# Fitting an antibody to a helical face of HigB

A protein surface that mixes greasy and polar groups sets a binder two tasks at once. It must cover the hydrophobic side chains, and it must offer partners to the polar groups it takes away from water. Our site is such a surface, mostly helical with adjoining loops, on a Shewanella HigB family toxin from a type II toxin-antitoxin system. All structures and outcomes here are computed, and none is measured.

Target sequence: MRLLGQIKLKATQECGSDIGLWIAIWIGELSFANWKETNDVLEAYPRVEQKGANVFVFPVSDSSHRIKILLSFEKGTALIQEVYKNE

Starting antibody Fv: VH: EVQLQQSGPGLVKPSQTLSLTCAISGDFISNNVVVLNWIRQSPSRGLEWLGRTYYNFKWYNDYAVSVKSRITINPDTSKNQFSLQLNSVTPEDTAVYYCARFEGRLLRSRTIITKAVWGQGTMVTVSS VL: QAVVTQPASVSGSPGQSITISCTGTSSEVGDYFIVSWYQQHPGKAPKLIIYEVNKRQSGISYRFSGSKSGNTASLTISGLQAEDEANYYCSSASYPGSFGGGTKVTVL

Antibody residues carry VH or VL and are numbered sequentially along each chain; unlabelled residues belong to the target. Each design is built on and compared with the reference, the best design so far.

## VH N31->S and VH L107->V

VH N31, in CDR-H1, grazes F32, while VH L107, in CDR-H3, has no lasting target contact. Relative to the reference, predicted binding is about unchanged. Neither new residue engages the target, so there is probably little at stake. The starting design stays the reference.

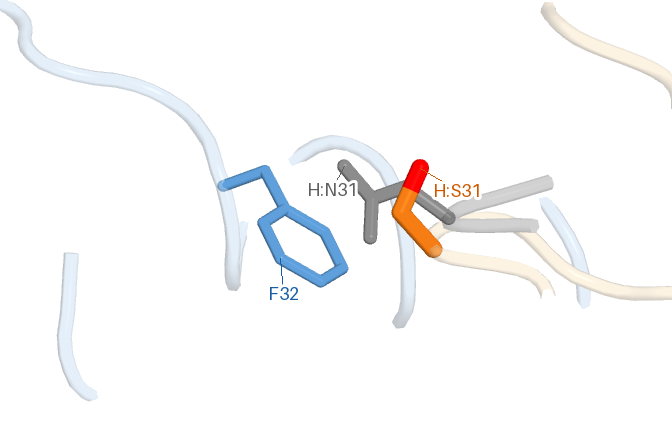
VH N31->S near F32, with the old side chain gray, the new one orange and target residues blue. Here and below, any dashes link polar atoms that lie close in one sampled model; the text follows the consensus of the predictions, so the two can differ.

## VH Y54->W and VH L106->Q

VH Y54, in CDR-H2, lies against L21 and A24 and hydrogen bonds to the G20 and L21 backbone. VH L106, in CDR-H3, nestles among W22, I25, W26, E29 and Y45, with a backbone hydrogen bond to E29.

The pair is likely a major setback. The model cannot place the antibody reliably. Tryptophan may be too bulky, or glutamine too polar for its aromatic neighbours, but the two effects cannot be separated.

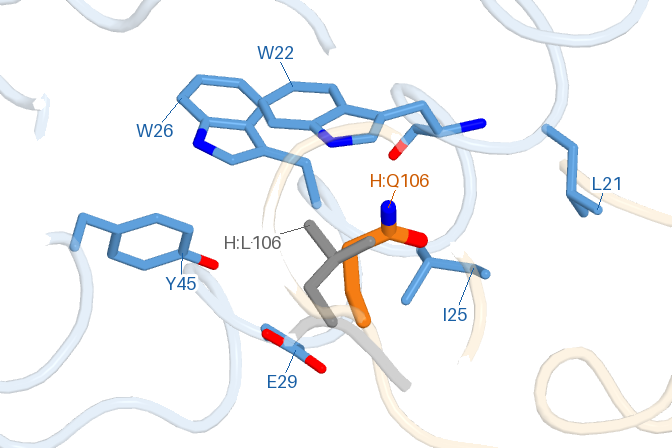
VH L106->Q laid onto the earlier pose, with L21, W22, I25, W26, E29 and Y45.

## VH S109->Y

VH S109, in CDR-H3, hydrogen bonds to W22 through its backbone. The computed verdict is a severely impaired binder. No dependable pose emerges; plausibly, a large ring cannot fit where the loop runs so close to the target.

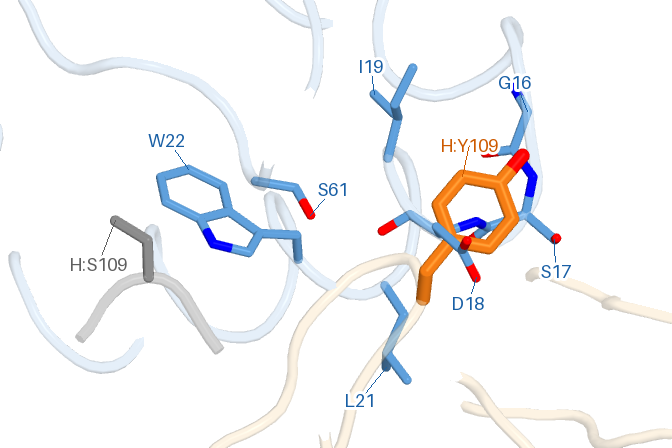
VH S109->Y laid onto the earlier pose, with nearby residues including D18, L21, W22 and S61.

## VH N31->E

This swap puts a charge where asparagine brushes F32. The prediction: no real change in binding. Glutamate, like serine, finds no steady partner, which suggests a tolerant position at the rim.

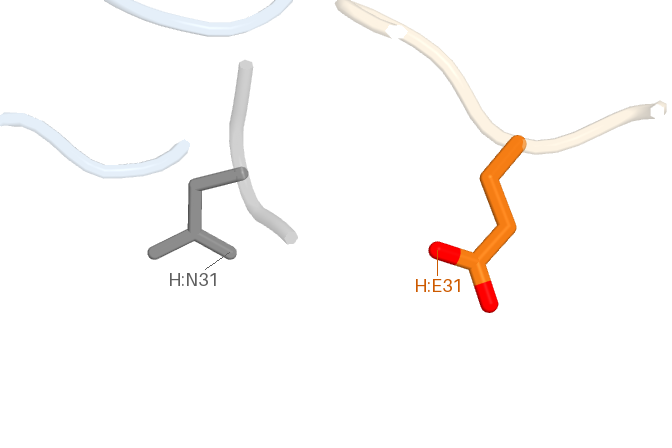
VH N31->E, with the old binder laid onto the new pose and no target residue close enough to draw.

## VH N56->S

VH N56, in CDR-H2, rests against A24. Introduced into the binder, serine improves the predicted affinity, and this design becomes the reference.

Serine keeps the A24 contact and adds a hydrogen bond to Q13. Elsewhere, VH F57 now meets I27 and VH R105 forms a salt bridge with E29. The shorter side chain may let the loop settle closer while still offering a polar partner.

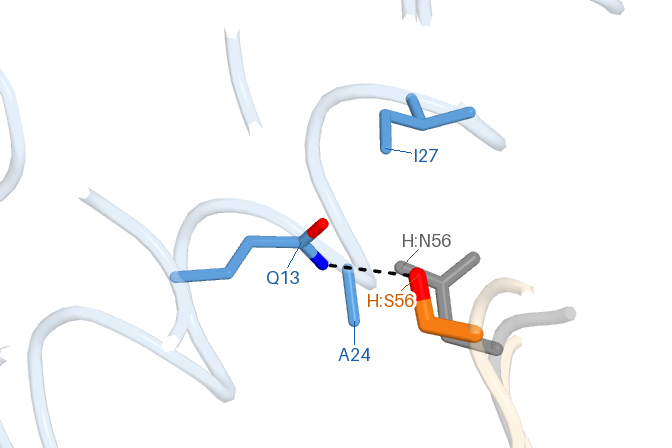
VH N56->S with Q13, A24 and I27.

## VH L106->P

The leucine sits against W22, I25, W26 and Y45, its backbone bonded to E29. Compared with the reference, predicted binding deteriorates sharply.

Proline touches all five residues, but the hydrogen bond is gone, and VH N31, VH V35 and VH Y60 lose contacts too. Proline has no backbone NH to donate and restricts the chain's shape, so hydrophobic contact alone is apparently insufficient here.

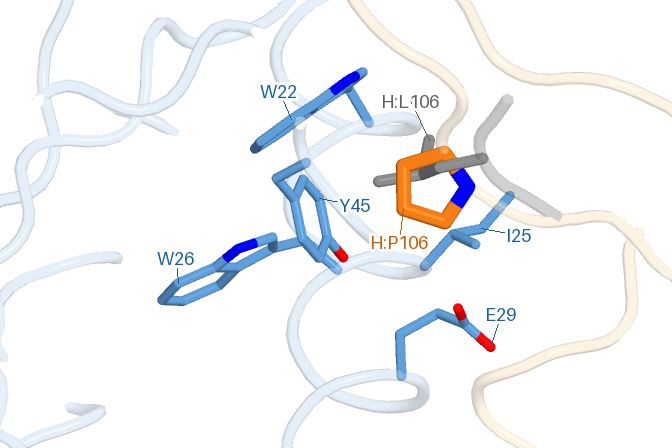
VH L106->P with W22, I25, W26, E29 and Y45.

## VH Y60->R

VH Y60, in CDR-H2, leans on Q13. In the model, arginine is a large setback, leaving no trustworthy pose. Although acidic E14 is nearby, a flexible cation may be a poor substitute for the ring's flat surface.

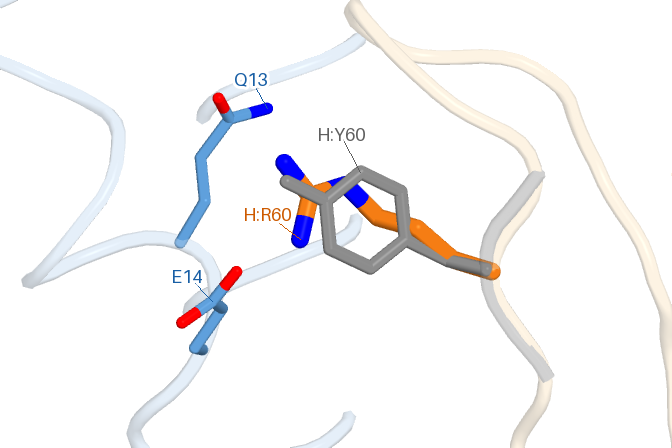
VH Y60->R laid onto the earlier pose, with Q13 and E14.

## VH S56->G and VH F57->M

VH S56 bonds to Q13 and touches A24, and its neighbour VH F57 contacts Q6 and I27. The predicted verdict on this variant is an impaired binder.

Glycine only skims Q13 and A24, methionine shifts to I7, L9 and K10, and the VH R105 salt bridge to E29 disappears. Losing either the hydroxyl or the ring could be responsible.

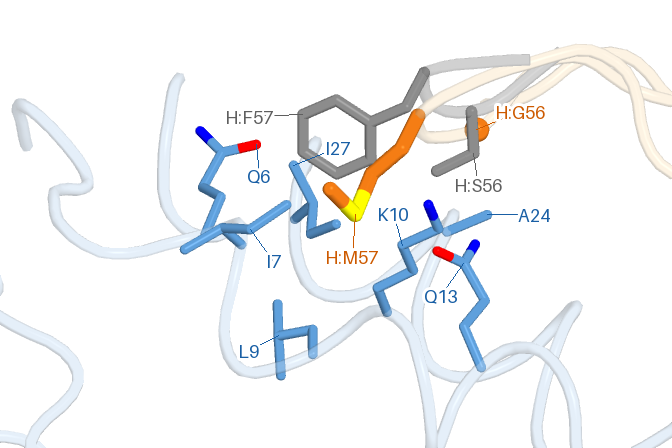
VH S56->G and VH F57->M with Q6, I7, L9, K10, Q13, A24 and I27.

## VH F57->Y

This swap adds one hydroxyl to the ring lying against Q6 and I27. The computed result: a far worse binder, with no convincing placement on the target. Perhaps the hydroxyl lacks room, or would be buried without a partner.

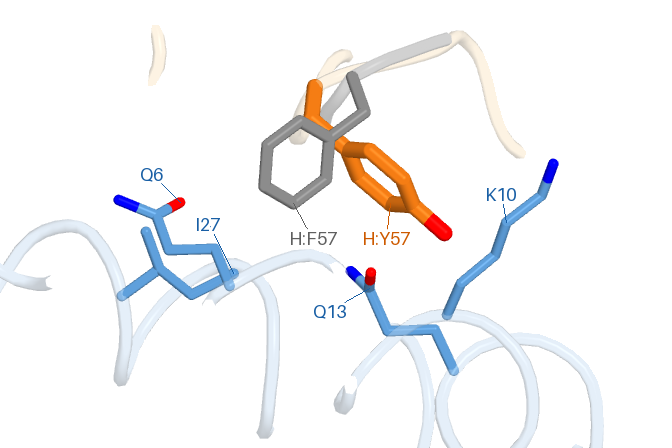
VH F57->Y laid onto the earlier pose, with Q6, K10, Q13 and I27.

## VH S56->A and VH R110->N

VH S56 contacts Q13 and A24, while VH R110, in CDR-H3, only brushes W22 and the target's D62. Together, the swaps compromise predicted affinity.

Alanine retains A24 but cannot hydrogen bond to Q13. Asparagine makes no steady contact, and VL Y32 lets go of R47. Both designs that remove the serine hydroxyl fall behind, which hints at its value, though each includes a second swap.

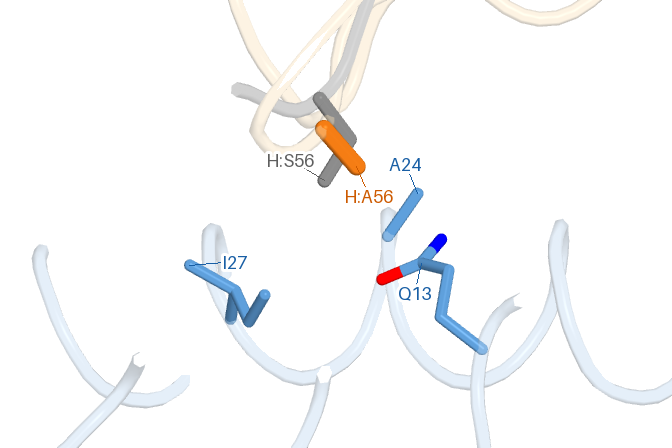
VH S56->A with Q13, A24 and I27.

## VH S109->N

The serine's one link to the target is its backbone bond to W22. Relative to the reference, predicted binding improves, and the asparagine is carried forward.

It preserves that bond, lies against W22 and R47, and hydrogen bonds to the backbone of P59 and S61. VH T111 gains contact with L21, although VH R105 loses its salt bridge. An amide seems long enough to reach backbone partners that serine misses, without tyrosine's bulk.

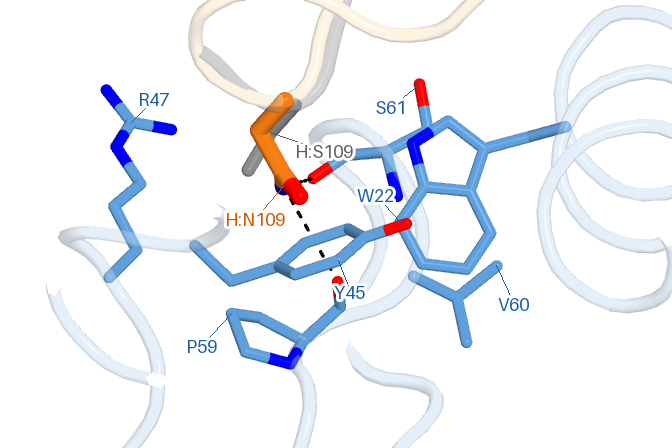
VH S109->N with W22, Y45, R47, P59, V60 and S61.

## VH R108->N

VH R108, in CDR-H3, makes only glancing contact with P46. The swap is likely a wash for predicted binding. Asparagine is just as loosely engaged, now with R47, so neither side chain seems to contribute much. The reference keeps its arginine.

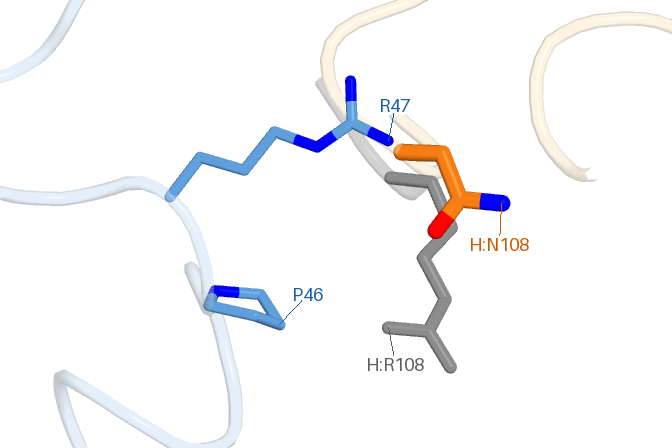
VH R108->N with P46 and R47.

## VH V35->T and VH Y54->F

VH V35, in CDR-H1, touches L21. VH Y54 covers G20, L21 and A24 and bonds to the backbone of the first two. The computed verdict is a badly impaired binder.

Threonine still touches L21, while phenylalanine shifts toward S17 without tyrosine's hydrogen bonds. VH R52 loses its bond to S17, and VH R110 its salt bridge to the target's D62. Framework residue VH D62 gains a bond to S17 but approaches the like-charged D18. That repulsion and the lost bonds could explain the drop, though neither swap can be singled out.

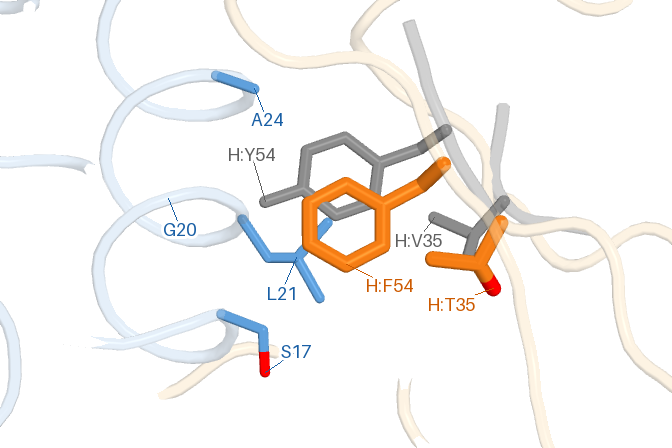
VH V35->T and VH Y54->F with S17, G20, L21 and A24.

## VH R108->N and VH T111->P

VH R108 grazes P46, and VH T111, in CDR-H3, rests on L21 and I25. The prediction: a better binder. Both swaps enter the reference.

Proline covers the same two residues, and asparagine merely brushes R47. VH N109 gains another hydrogen bond to W22, while VH N31, VH V33 and VH V35 lose their contacts. Because VH R108->N alone is neutral, proline probably drives the gain, perhaps by stiffening the loop and giving L21 and I25 a less polar neighbour.

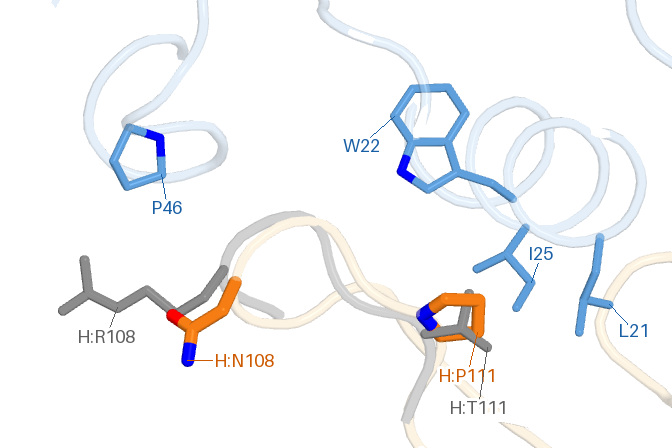
VH R108->N and VH T111->P with L21, W22, I25 and P46.

## VH V33->M and VL Y32->D

VH V33, in CDR-H1, now has no steady contact, and VL Y32, in CDR-L1, hydrogen bonds to R47. With both swaps, predicted affinity is roughly conserved, and the reference stands.

Methionine reaches G28, but aspartate hardly meets R47 despite their opposite charges. A small gain may offset a small loss, or neither may matter.

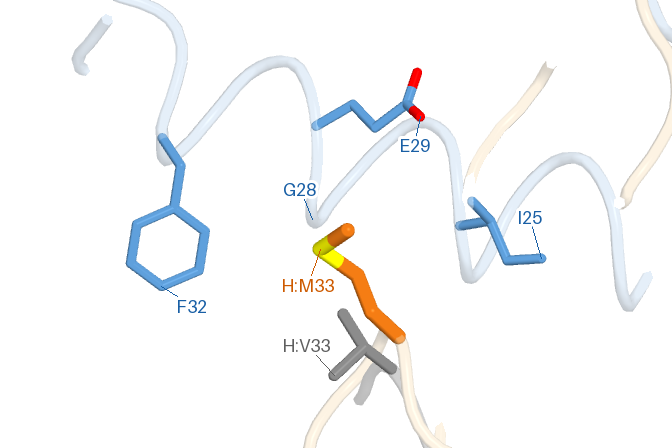
VH V33->M with I25, G28, E29 and F32.

## VH Y54->F and VH R110->K

VH Y54 lies over G20, L21 and A24, bonding to the L21 backbone, while VH R110 has no lasting contact. Against the reference, predicted binding holds about level, and neither swap is kept.

Phenylalanine again contacts S17, G20 and L21, and lysine forms a salt bridge with the target's D62. VH S56 trades Q13 and A24 for a bond to the G20 backbone, and VH K58 bonds to the Q13 backbone. These links may compensate. The tyrosine hydroxyl therefore looks dispensable in some settings, and its loss may not explain the earlier drop alongside VH V35->T.

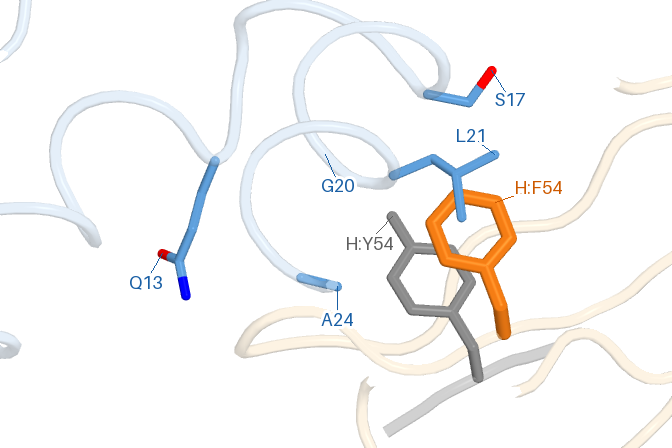
VH Y54->F with Q13, S17, G20, L21 and A24.

## The resulting antibody

The best design carries VH N56->S, VH R108->N, VH S109->N and VH T111->P. It is predicted to bind far better than the start, with a confidently modelled interface.

Final sequence: VH: EVQLQQSGPGLVKPSQTLSLTCAISGDFISNNVVVLNWIRQSPSRGLEWLGRTYYSFKWYNDYAVSVKSRITINPDTSKNQFSLQLNSVTPEDTAVYYCARFEGRLLNNRPIITKAVWGQGTMVTVSS VL: QAVVTQPASVSGSPGQSITISCTGTSSEVGDYFIVSWYQQHPGKAPKLIIYEVNKRQSGISYRFSGSKSGNTASLTISGLQAEDEANYYCSSASYPGSFGGGTKVTVL

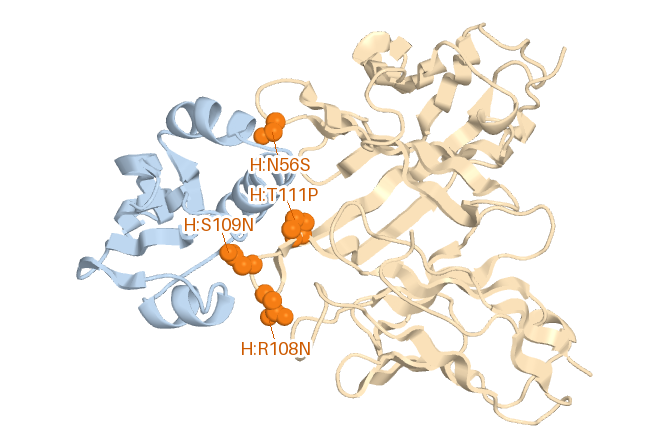
The whole final complex, with the target pale blue, the binder pale orange and side chains changed from the start as orange spheres.

## What this target wants

The predictions favor an interface carried by CDR-H2 and CDR-H3. In CDR-H2, that means a small hydroxyl at VH 56 near Q13, phenylalanine at VH 57 against Q6, L9 and I27, and tyrosine at VH 60 over Q13 and E14. An aromatic ring at VH 54 covers L21. VH R52 bonding to S17 and VH K58 pairing with E14 support these, though neither is varied here.

In CDR-H3, the model prefers leucine at VH 106 among W22, I25, W26 and Y45, with its backbone bonded to E29. It also prefers asparagine at VH 109, linking W22 to the P59 and S61 backbone, and proline at VH 111 over L21 and I25. VH 31 and VH 108 tolerate the changes tried.

The predictions argue against proline at VH 106, tyrosine at VH 57 or VH 109, and arginine at VH 60. Overall, they favor closely fitted hydrophobic contacts, with compact polar side chains placed where they can hydrogen bond.